A minibinder series against glutathione-dependent peroxiredoxin

The binder covered a mostly helical surface of glutathione-dependent peroxiredoxin, where a small nonpolar patch of proline, glycine and leucine lay beside an aspartate and a threonine, with charged residues and loops around the edge. All structures here were computed, and each effect came from comparing modelled interfaces, with nothing measured in the laboratory.

Target sequence: MALAAGDTVPDVQLMTPTADGPKPVQSATALGSGTVVLFGVPGAFTPACSDTHLPGFVLRADELKQKGVDTVACTAANDAFVLGAWAEARNVGDSVLMLADGNAEFATAAGLDMDGSKFGLGTRSKRYAAIVKDGVVQWIGVEDVPSSVDVSGVESVLKQL

Starting binder, 91 residues: HETEAQARRRRQRKIRKNLKELKMQSEGLVRNIRDLIQHIKDFDAQRGRGEASAEDEADFRAGVAAYIEEITEIIKLMAQAVEMIQELKAQ

Computed backbone of the complex, before any changes:
């Protein structure tokens, strides 16, 4: 069953990129306190993720925080070295917390995994955005078409706040 | 408590960040346009060889629509970045 409003987020180990290398964090800890906007992408450095999805959240992160969001987080089925490099290439700074799901454990536990093997991508995440409050999903928009940024975009999230 | 001088420096840092985002968005726009042009060229060549099935035609059109959607979203992000810069300068 795919993650839906009312569900508690899965508790798996994710990795955060830091200046001192990747550090583990439990998703229940990272997502479990306050209001978190979480968006999932099929992969770092891929076109729509890099050109529209991540930049939208980076551009509007302060606006989200003014509306009561404590953390904006991005997850992808890439290791933390890849996500760290991507965050730097996109000038993310403190706007978005990167949560590396390199083994696709969060995506799979949430029922938001996607089979990218045809394109040599392995198991990846579907594209989505969710509002999570104290570890419980308040709203989630999942893209029907992985390359599309519509219901999962920052404007859709802002409308739900 | 933030002073007037500190507020001005914070606004300038935000303006510079948004200008950098705008520059990166323009680079993404150019890349998507180039990719769309190439997508069209590639399919025209395939069609010219008599190698374009009805499914290939449908896939081609879906690809064009996807590129147009992406280009449209990038333009919207660029407009938002410009608007935010203008708002910060008015402060």
């Amino acid at each position: 069953m795919a993650l839906a409003a009312g569900d508690t987020v899965p508790d798996v180990q994710l990795m955060t990129p830091t200046a001192d290398g990747p550090k583990p964090v439990q998703s229940a800890t990272a997502l479990g306190s306050g209001t978190v906007v979480l968006f999932g992408v099929p992969g770092a450095f891929t076109p729509a993720c890099s050109d529209t999805h991540l930049p939208g959240f980076v551009l509007r992160a302060d606006e989200l925080k003014q509306k009561g969001v404590d953390t904006v987080a991005c997850t992808a089925a890439n290791d933390a070295f890849v996500l760290g490099a991507w965050a730097e290439a996109r000038n993310v700074g403190d706007s978005v917390l990167m949560l590396a799901d390199g083994n696709a454990e969060f995506a799979t536990a949430a029922g938001l995994d996607m089979d990218g093997s045809k394109f040599g991508l392995g198991t990846r995440s579907k594209r989505y955005a969710a509002i999570v409050k104290d570890g419980v999903v308040q709203w989630i928009g999942v893209e029907d078409v992985p390359s599309s940024v519509d219901v999962s975009g920052v404007e859709s999230v802002l409308k739900q706040l | 408590h933030e002073t007037e001088a500190q507020a001005r420096r914070r606004r300038q840092r935000k303006i510079r960040k948004n200008l950098k985002e705008l520059k990166m968005q323009s680079e993404g726009l150019v890349r998507n346009i180039r990719d769309l042009i190439q997508h069209i060229k590639d399919f025209d060549a395939q069609r010219g060889r008599g190698e374009a099935s009805a499914e290939d035609e449908a896939d081609f059109r879906a690809g064009v629509a996807a590129y147009i959607e992406e280009i449209t979203e990038i333009i919207k992000l660029m407009a938002q970045a410009v608007e935010m810069i203008q708002e910060l300068k008015a402060q």

In the starting design, Arg31 on the binder's first helix formed a salt bridge with target Asp51, and its neighbour Asn32 hydrogen bonded to the same aspartate. Earlier along that helix, Lys14, Lys17 and Met24 reached target Asp62, Asn91 and Arg90, respectively. The second helix lay across target Ala48, Asp51, Thr52 and Leu59, with hydrogen bonds from binder Glu69 to target Ser148 and from binder Gln80 to target Arg60 and Glu155. Every swap below was made in the binder, and each variant was compared with the reference, meaning the best design up to that point.

Glu70Ile replaced a second-helix glutamate that rested against target Ala48 and Thr52, close to the like charge of Asp51. Predicted binding was weaker, and the binder could not be placed with confidence. Removing a charge repulsion might have been expected to help, so the contacts did not explain this result.

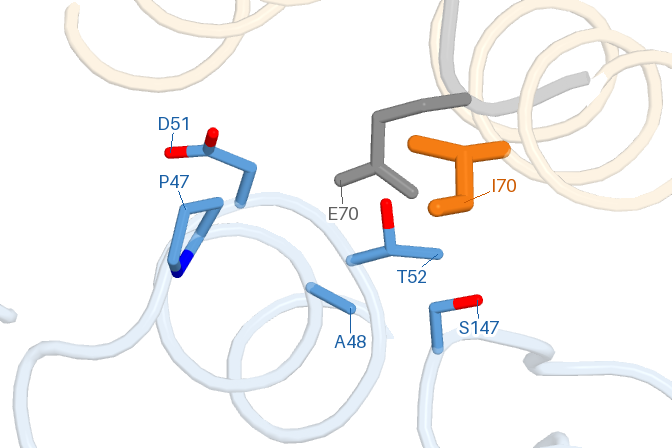
Glu70Ile near target Ala48, Asp51 and Thr52, with the old side chain in gray, the new one in orange and target residues in blue. Only one of the repeated predictions is pictured each time, with dashes for its possible hydrogen bonds; the text goes by what most predictions agree on, which may be fewer bonds.

Gly28Arg put a long, positive side chain on the first helix, where the glycine had only grazed target Asp51. The swap reduced predicted binding and left no reliable pose. Although arginine can pair with aspartate, there may have been too little room for it here.

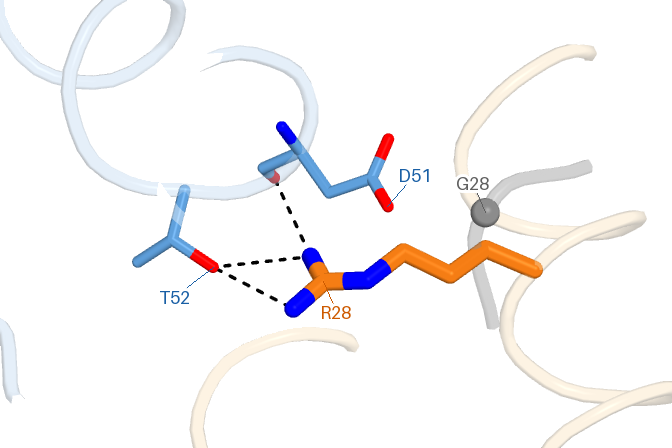
Gly28Arg beside target Asp51 and Thr52.

On the second helix, Leu77Tyr changed a leucine that lay against target Thr52. Predicted binding was reduced. The complex became uncertain, possibly because a rigid ring with a polar tip fitted this site less well than the smaller leucine.

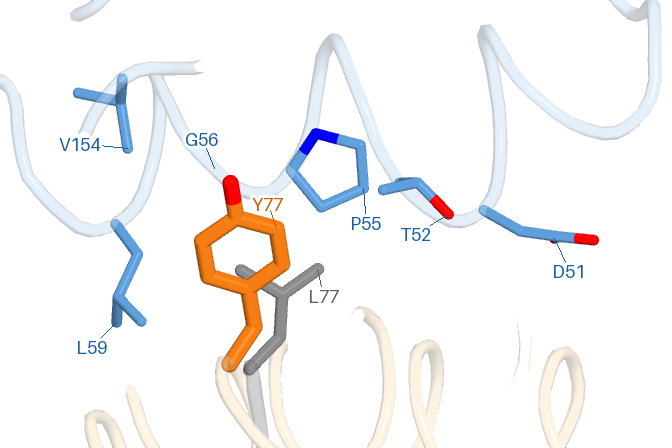
Leu77Tyr with target Thr52, Pro55, Gly56 and Leu59.

Arg31Leu exchanged the first-helix arginine that formed a salt bridge with target Asp51. This variant had weaker predicted binding and no dependable placement. Leucine offers a carboxylate neither charge nor a side-chain hydrogen bond, so the lost pairing was the likely cause.

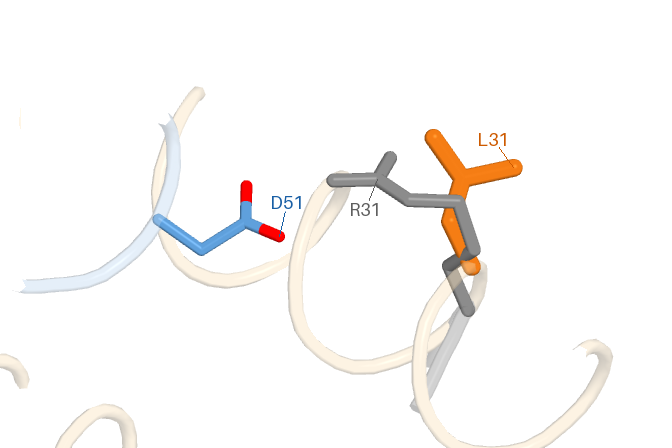
Arg31Leu next to target Asp51.

Lys17Glu, Gln46Arg and Glu70Ile were tried together. Binder Lys17 had hydrogen bonded to the backbone of target Asn91, binder Gln46 had no lasting contact, and binder Glu70 had leaned on target Ala48 and Thr52. Predicted binding was weaker. No trustworthy pose emerged, and the effects could not be separated, although Glu70Ile had already been unfavorable alone in this reference.

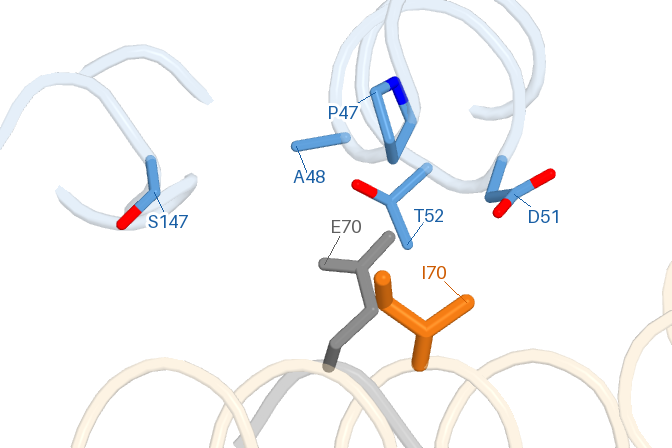
Glu70Ile near target Ala48, Asp51 and Thr52, with the variant laid onto the earlier design's pose.

Asn32Met replaced the first-helix amide that hydrogen bonded to target Asp51. Predicted binding was reduced, with the binder's position left in doubt. Methionine cannot donate that bond, which again suggested that the aspartate needed its polar partners.

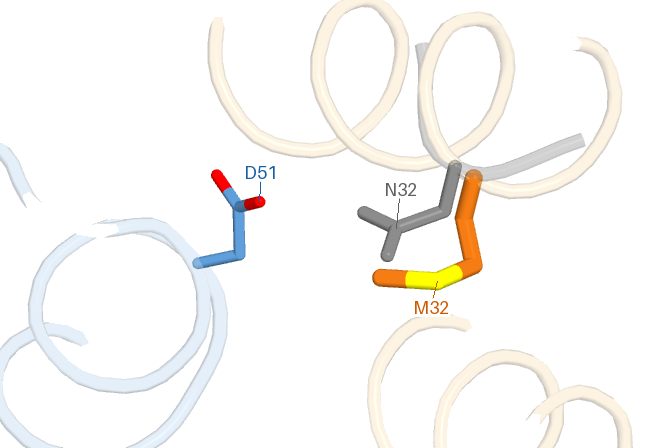
Asn32Met next to target Asp51.

Another variant combined Lys14Arg, Glu21Tyr and Met84Trp. The lysine had paired with target Asp62, the glutamate had brushed target Pro55, Val58, Arg90 and Asn91, and the methionine had rested on target Leu59. Together the swaps gave weaker predicted binding. Without a reliable pose, crowding by the added rings was only a guess, and no single swap could be blamed.

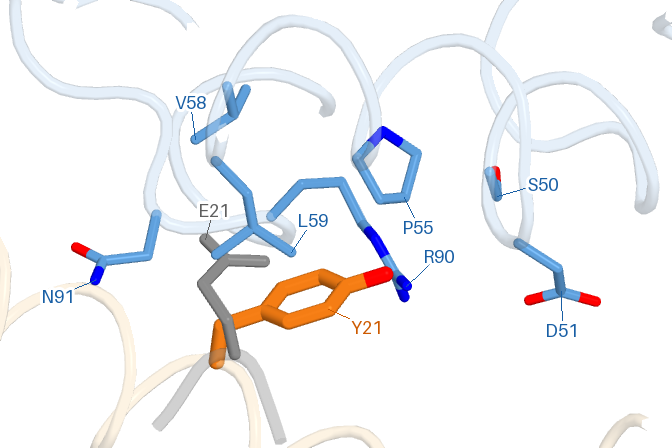
Glu21Tyr among target Pro55, Val58, Leu59, Arg90 and Asn91.

Asn18Leu altered a first-helix residue that made only glancing contact with target Leu59. Predicted binding was much stronger, and this variant became the reference. The leucine touched Leu59 just as lightly, so the contacts did not account for the gain. Leucine favors a helix more than asparagine does and better suits a nonpolar neighbour, and either property may have contributed.

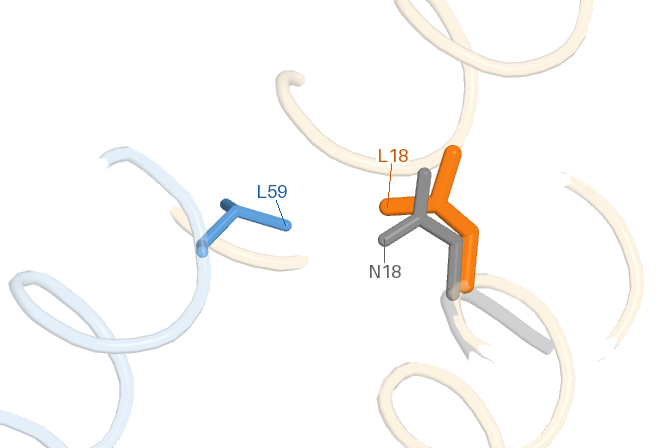
Asn18Leu beside target Leu59.

Met24Tyr, Glu69Gln and Glu73Ser were then made together. In the reference, the methionine lay on target Arg90 and Asn91, while binder Glu69 skimmed target Ser148 and binder Glu73 sat against target Thr52. Predicted binding was greatly reduced. The tyrosine kept contact with target Arg90 and hydrogen bonded to the backbone of Ala89, the glutamine bonded to target Ser148, and the serine still met Thr52. Binder Lys17, however, lost its bond to target Asn91. New hydrogen bonds did not guarantee a better interface, and the responsible swap remained unclear.

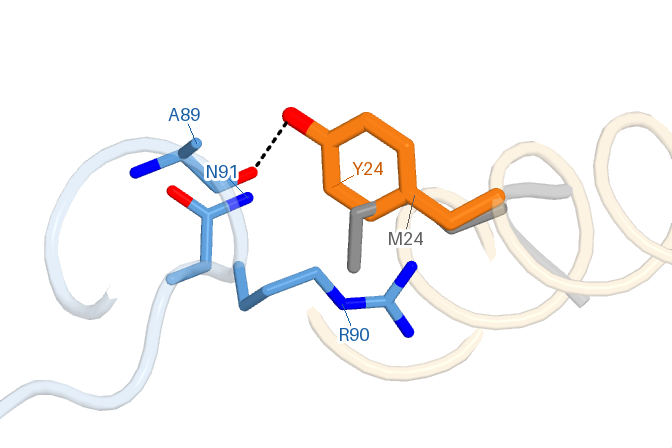
Met24Tyr with target Ala89, Arg90 and Asn91.

Glu21Phe changed a first-helix glutamate that, in this reference, only just reached target Val58 and Leu59. Predicted binding improved, and the swap was carried forward with Asn18Leu. The ring settled against target Pro55 and Leu59, probably covering that nonpolar patch better than a carboxylate could. Binder Gln25 also gained contact with target Pro55 and hydrogen bonds to target Arg90 and the backbone of Asp51, while binder Lys17 gave up its bond to target Asn91.

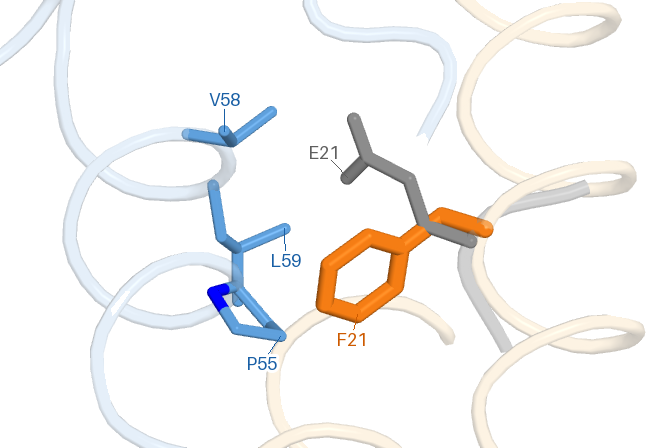
Glu21Phe with target Pro55, Val58 and Leu59.

Ile74Trp enlarged a second-helix residue that sat against target Asp51. The result was much weaker predicted binding. The tryptophan still met the aspartate, but binder Asn32 lost its hydrogen bond there, and binder Glu70 lost its packing and hydrogen bond with target Thr52. The bulky ring probably displaced its neighbours from their partners.

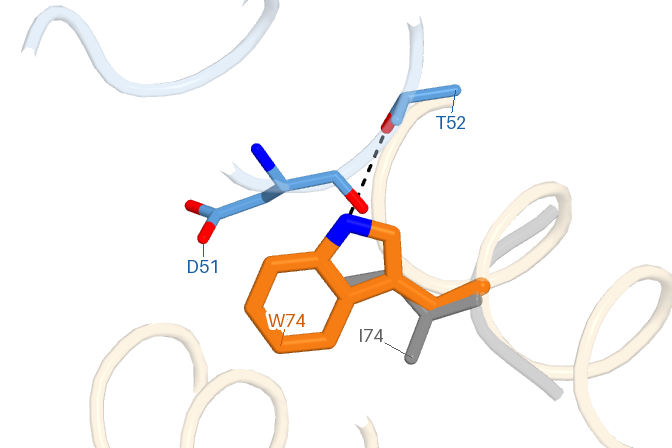
Ile74Trp beside target Asp51 and Thr52.

Phe21Gly, Lys76Arg and Leu77His changed, respectively, the ring on target Pro55 and Leu59, a lysine grazing target Glu155 and the leucine on target Thr52. Predicted binding was far weaker. The arginine formed a salt bridge with Glu155 but approached the like charge of target Arg60, and the histidine met target Thr52 and Leu59. The glycine made no lasting contact, and binder Gln25 lost the contacts it had gained. Losing the ring was a plausible cause, though this variant did not isolate it.

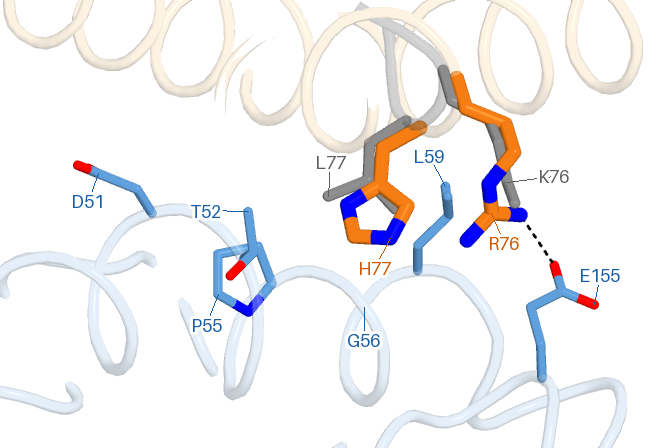
Leu77His and Lys76Arg with target Thr52, Pro55, Leu59 and Glu155.

Ile74His put a polar ring in place of the isoleucine against target Asp51. This sharply reduced predicted binding. The histidine touched target Asp51 and Thr52, and binder Glu69 gained packing against target Ser148, but binder Gln25 lost its contact with target Pro55 and its bond to Arg90. Taken with the tryptophan result, this suggested that binder position 74 suited a compact aliphatic side chain better than a ring.

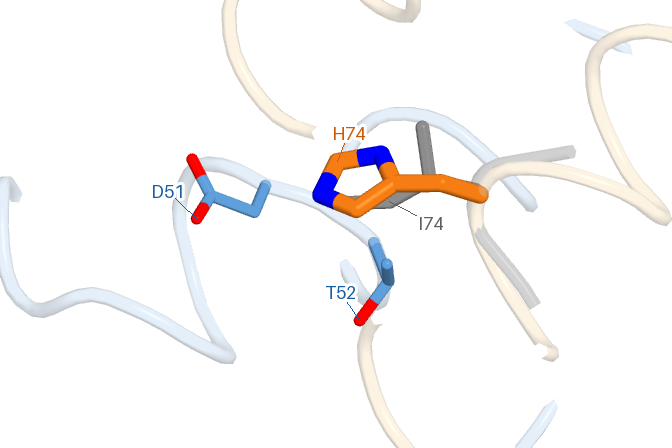
Ile74His beside target Asp51 and Thr52.

Phe21Val, Ala81Leu and Met84Trp all lay around target Leu59, which the phenylalanine and methionine had pressed against and the alanine had brushed. Predicted binding was much weaker, and the complex could not be modelled reliably. Valine may have left the patch uncovered, or the larger second-helix residues may have crowded it.

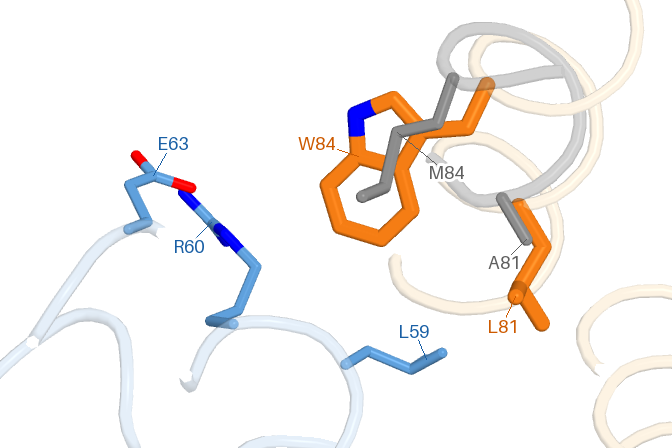
Met84Trp and Ala81Leu with target Leu59, Arg60 and Glu63.

Glu70Gly removed a side chain that lay on target Ala48 and Thr52, hydrogen bonded to the threonine and sat near the negative charge of Asp51. Predicted binding was essentially unchanged, and the reference was kept. The glycine hardly reached Thr52, while binder Glu69 gained packing against target Ser148 and binder Leu77 against target Pro55. These gains and the relief of repulsion may have offset the lost contacts.

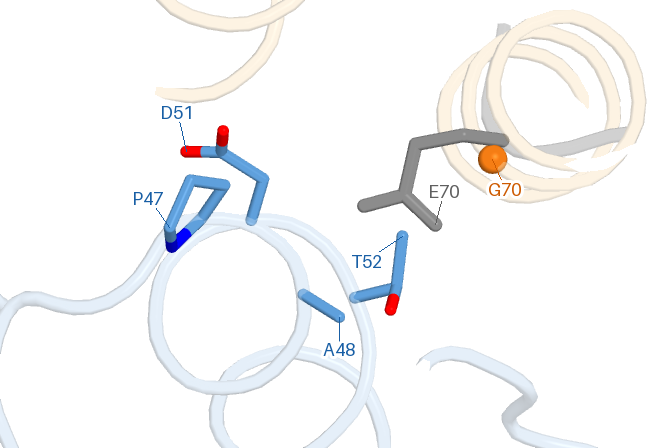
Glu70Gly with target Pro47, Ala48, Asp51 and Thr52.

Gln6Glu on the first helix was combined with Ala62Gln and Val82Leu on the second, all at positions without a consistent target contact. Predicted binding stayed about the same, so the swaps were not carried forward. The new side chains did not engage the target either, which probably explained their lack of effect.

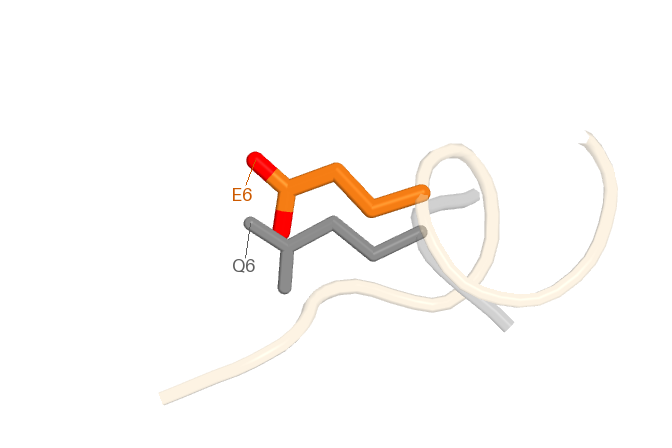
Gln6Glu, with no target residue close enough to be drawn.

Lys20Thr shortened a first-helix residue that rested on target Asn91. There was little change in predicted binding, and the reference stood. The threonine only skimmed the asparagine, suggesting that this loop contact contributed little.

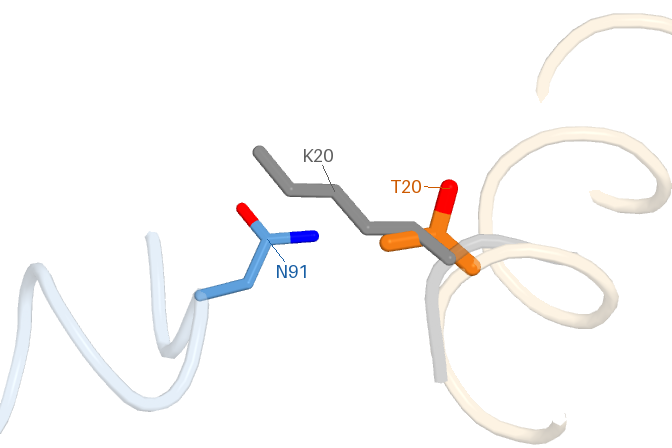
Lys20Thr beside target Asn91.

Gln6Glu, Glu70Ile and Glu73Asn were combined in one variant. The glutamine had no steady partner, both glutamates lay on target Thr52, and binder Glu70 also touched target Ala48 and sat near Asp51. Predicted binding was stronger, and all three swaps entered the reference. The isoleucine fitted against target Pro47, Ala48 and Thr52, the asparagine kept the Thr52 contact, and binder Glu6 remained without a partner. Binder Glu69 gained packing against target Ser148 and a hydrogen bond to the backbone of Val149, and binder Leu77 reached target Pro55. Less negative charge near Asp51 and more nonpolar contact may have helped. However, Glu70Ile alone had weakened predicted binding in the starting design, so any benefit from it apparently depended on the accompanying or earlier swaps.

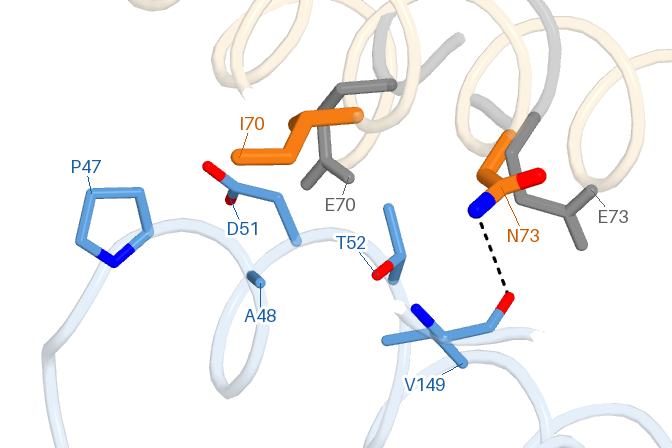
Glu70Ile and Glu73Asn with target Pro47, Ala48, Asp51, Thr52 and Val149.

That variant was the best design overall. It carried Gln6Glu, Asn18Leu, Glu21Phe, Glu70Ile and Glu73Asn, its interface was modelled with confidence, and its predicted binding was much stronger than that of the starting design.

Final binder: HETEAEARRRRQRKIRKLLKFLKMQSEGLVRNIRDLIQHIKDFDAQRGRGEASAEDEADFRAGVAAYIEIITNIIKLMAQAVEMIQELKAQ

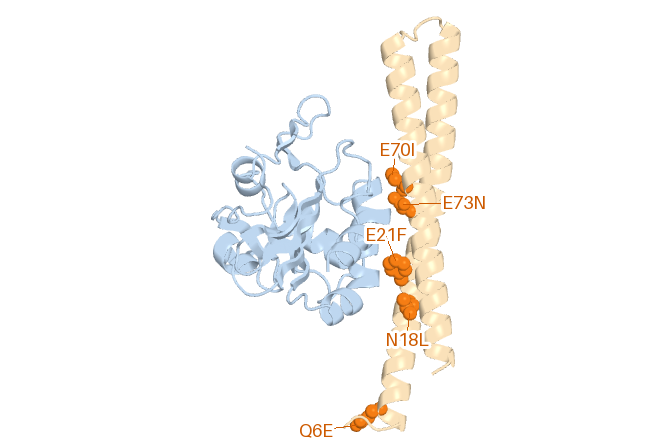
The whole final complex, with the target in pale blue, the binder in pale orange and the side chains that differ from the start as orange spheres.

Overall, the predictions favored a binder that covered target Pro55 and Leu59 with nonpolar side chains and gave target Asp51 polar partners. On the binder, that meant leucine at 18 and phenylalanine at 21, alongside Leu77 and Met84, with the positive Arg31 and the hydrogen bond donor Asn32 facing the aspartate and a compact Ile74 beside it. Binder Gln25, Glu69 and Gln80 supplied further hydrogen bonds, though none was tested alone. Isoleucine at 70 with a neutral amide at 73 was favored in a design that already had Leu18 and Phe21. The predictions disfavored nonpolar replacements at binder positions 31 and 32, arginine at 28, rings at 74 and 77, and combinations that shrank Phe21 or put tryptophan at 84.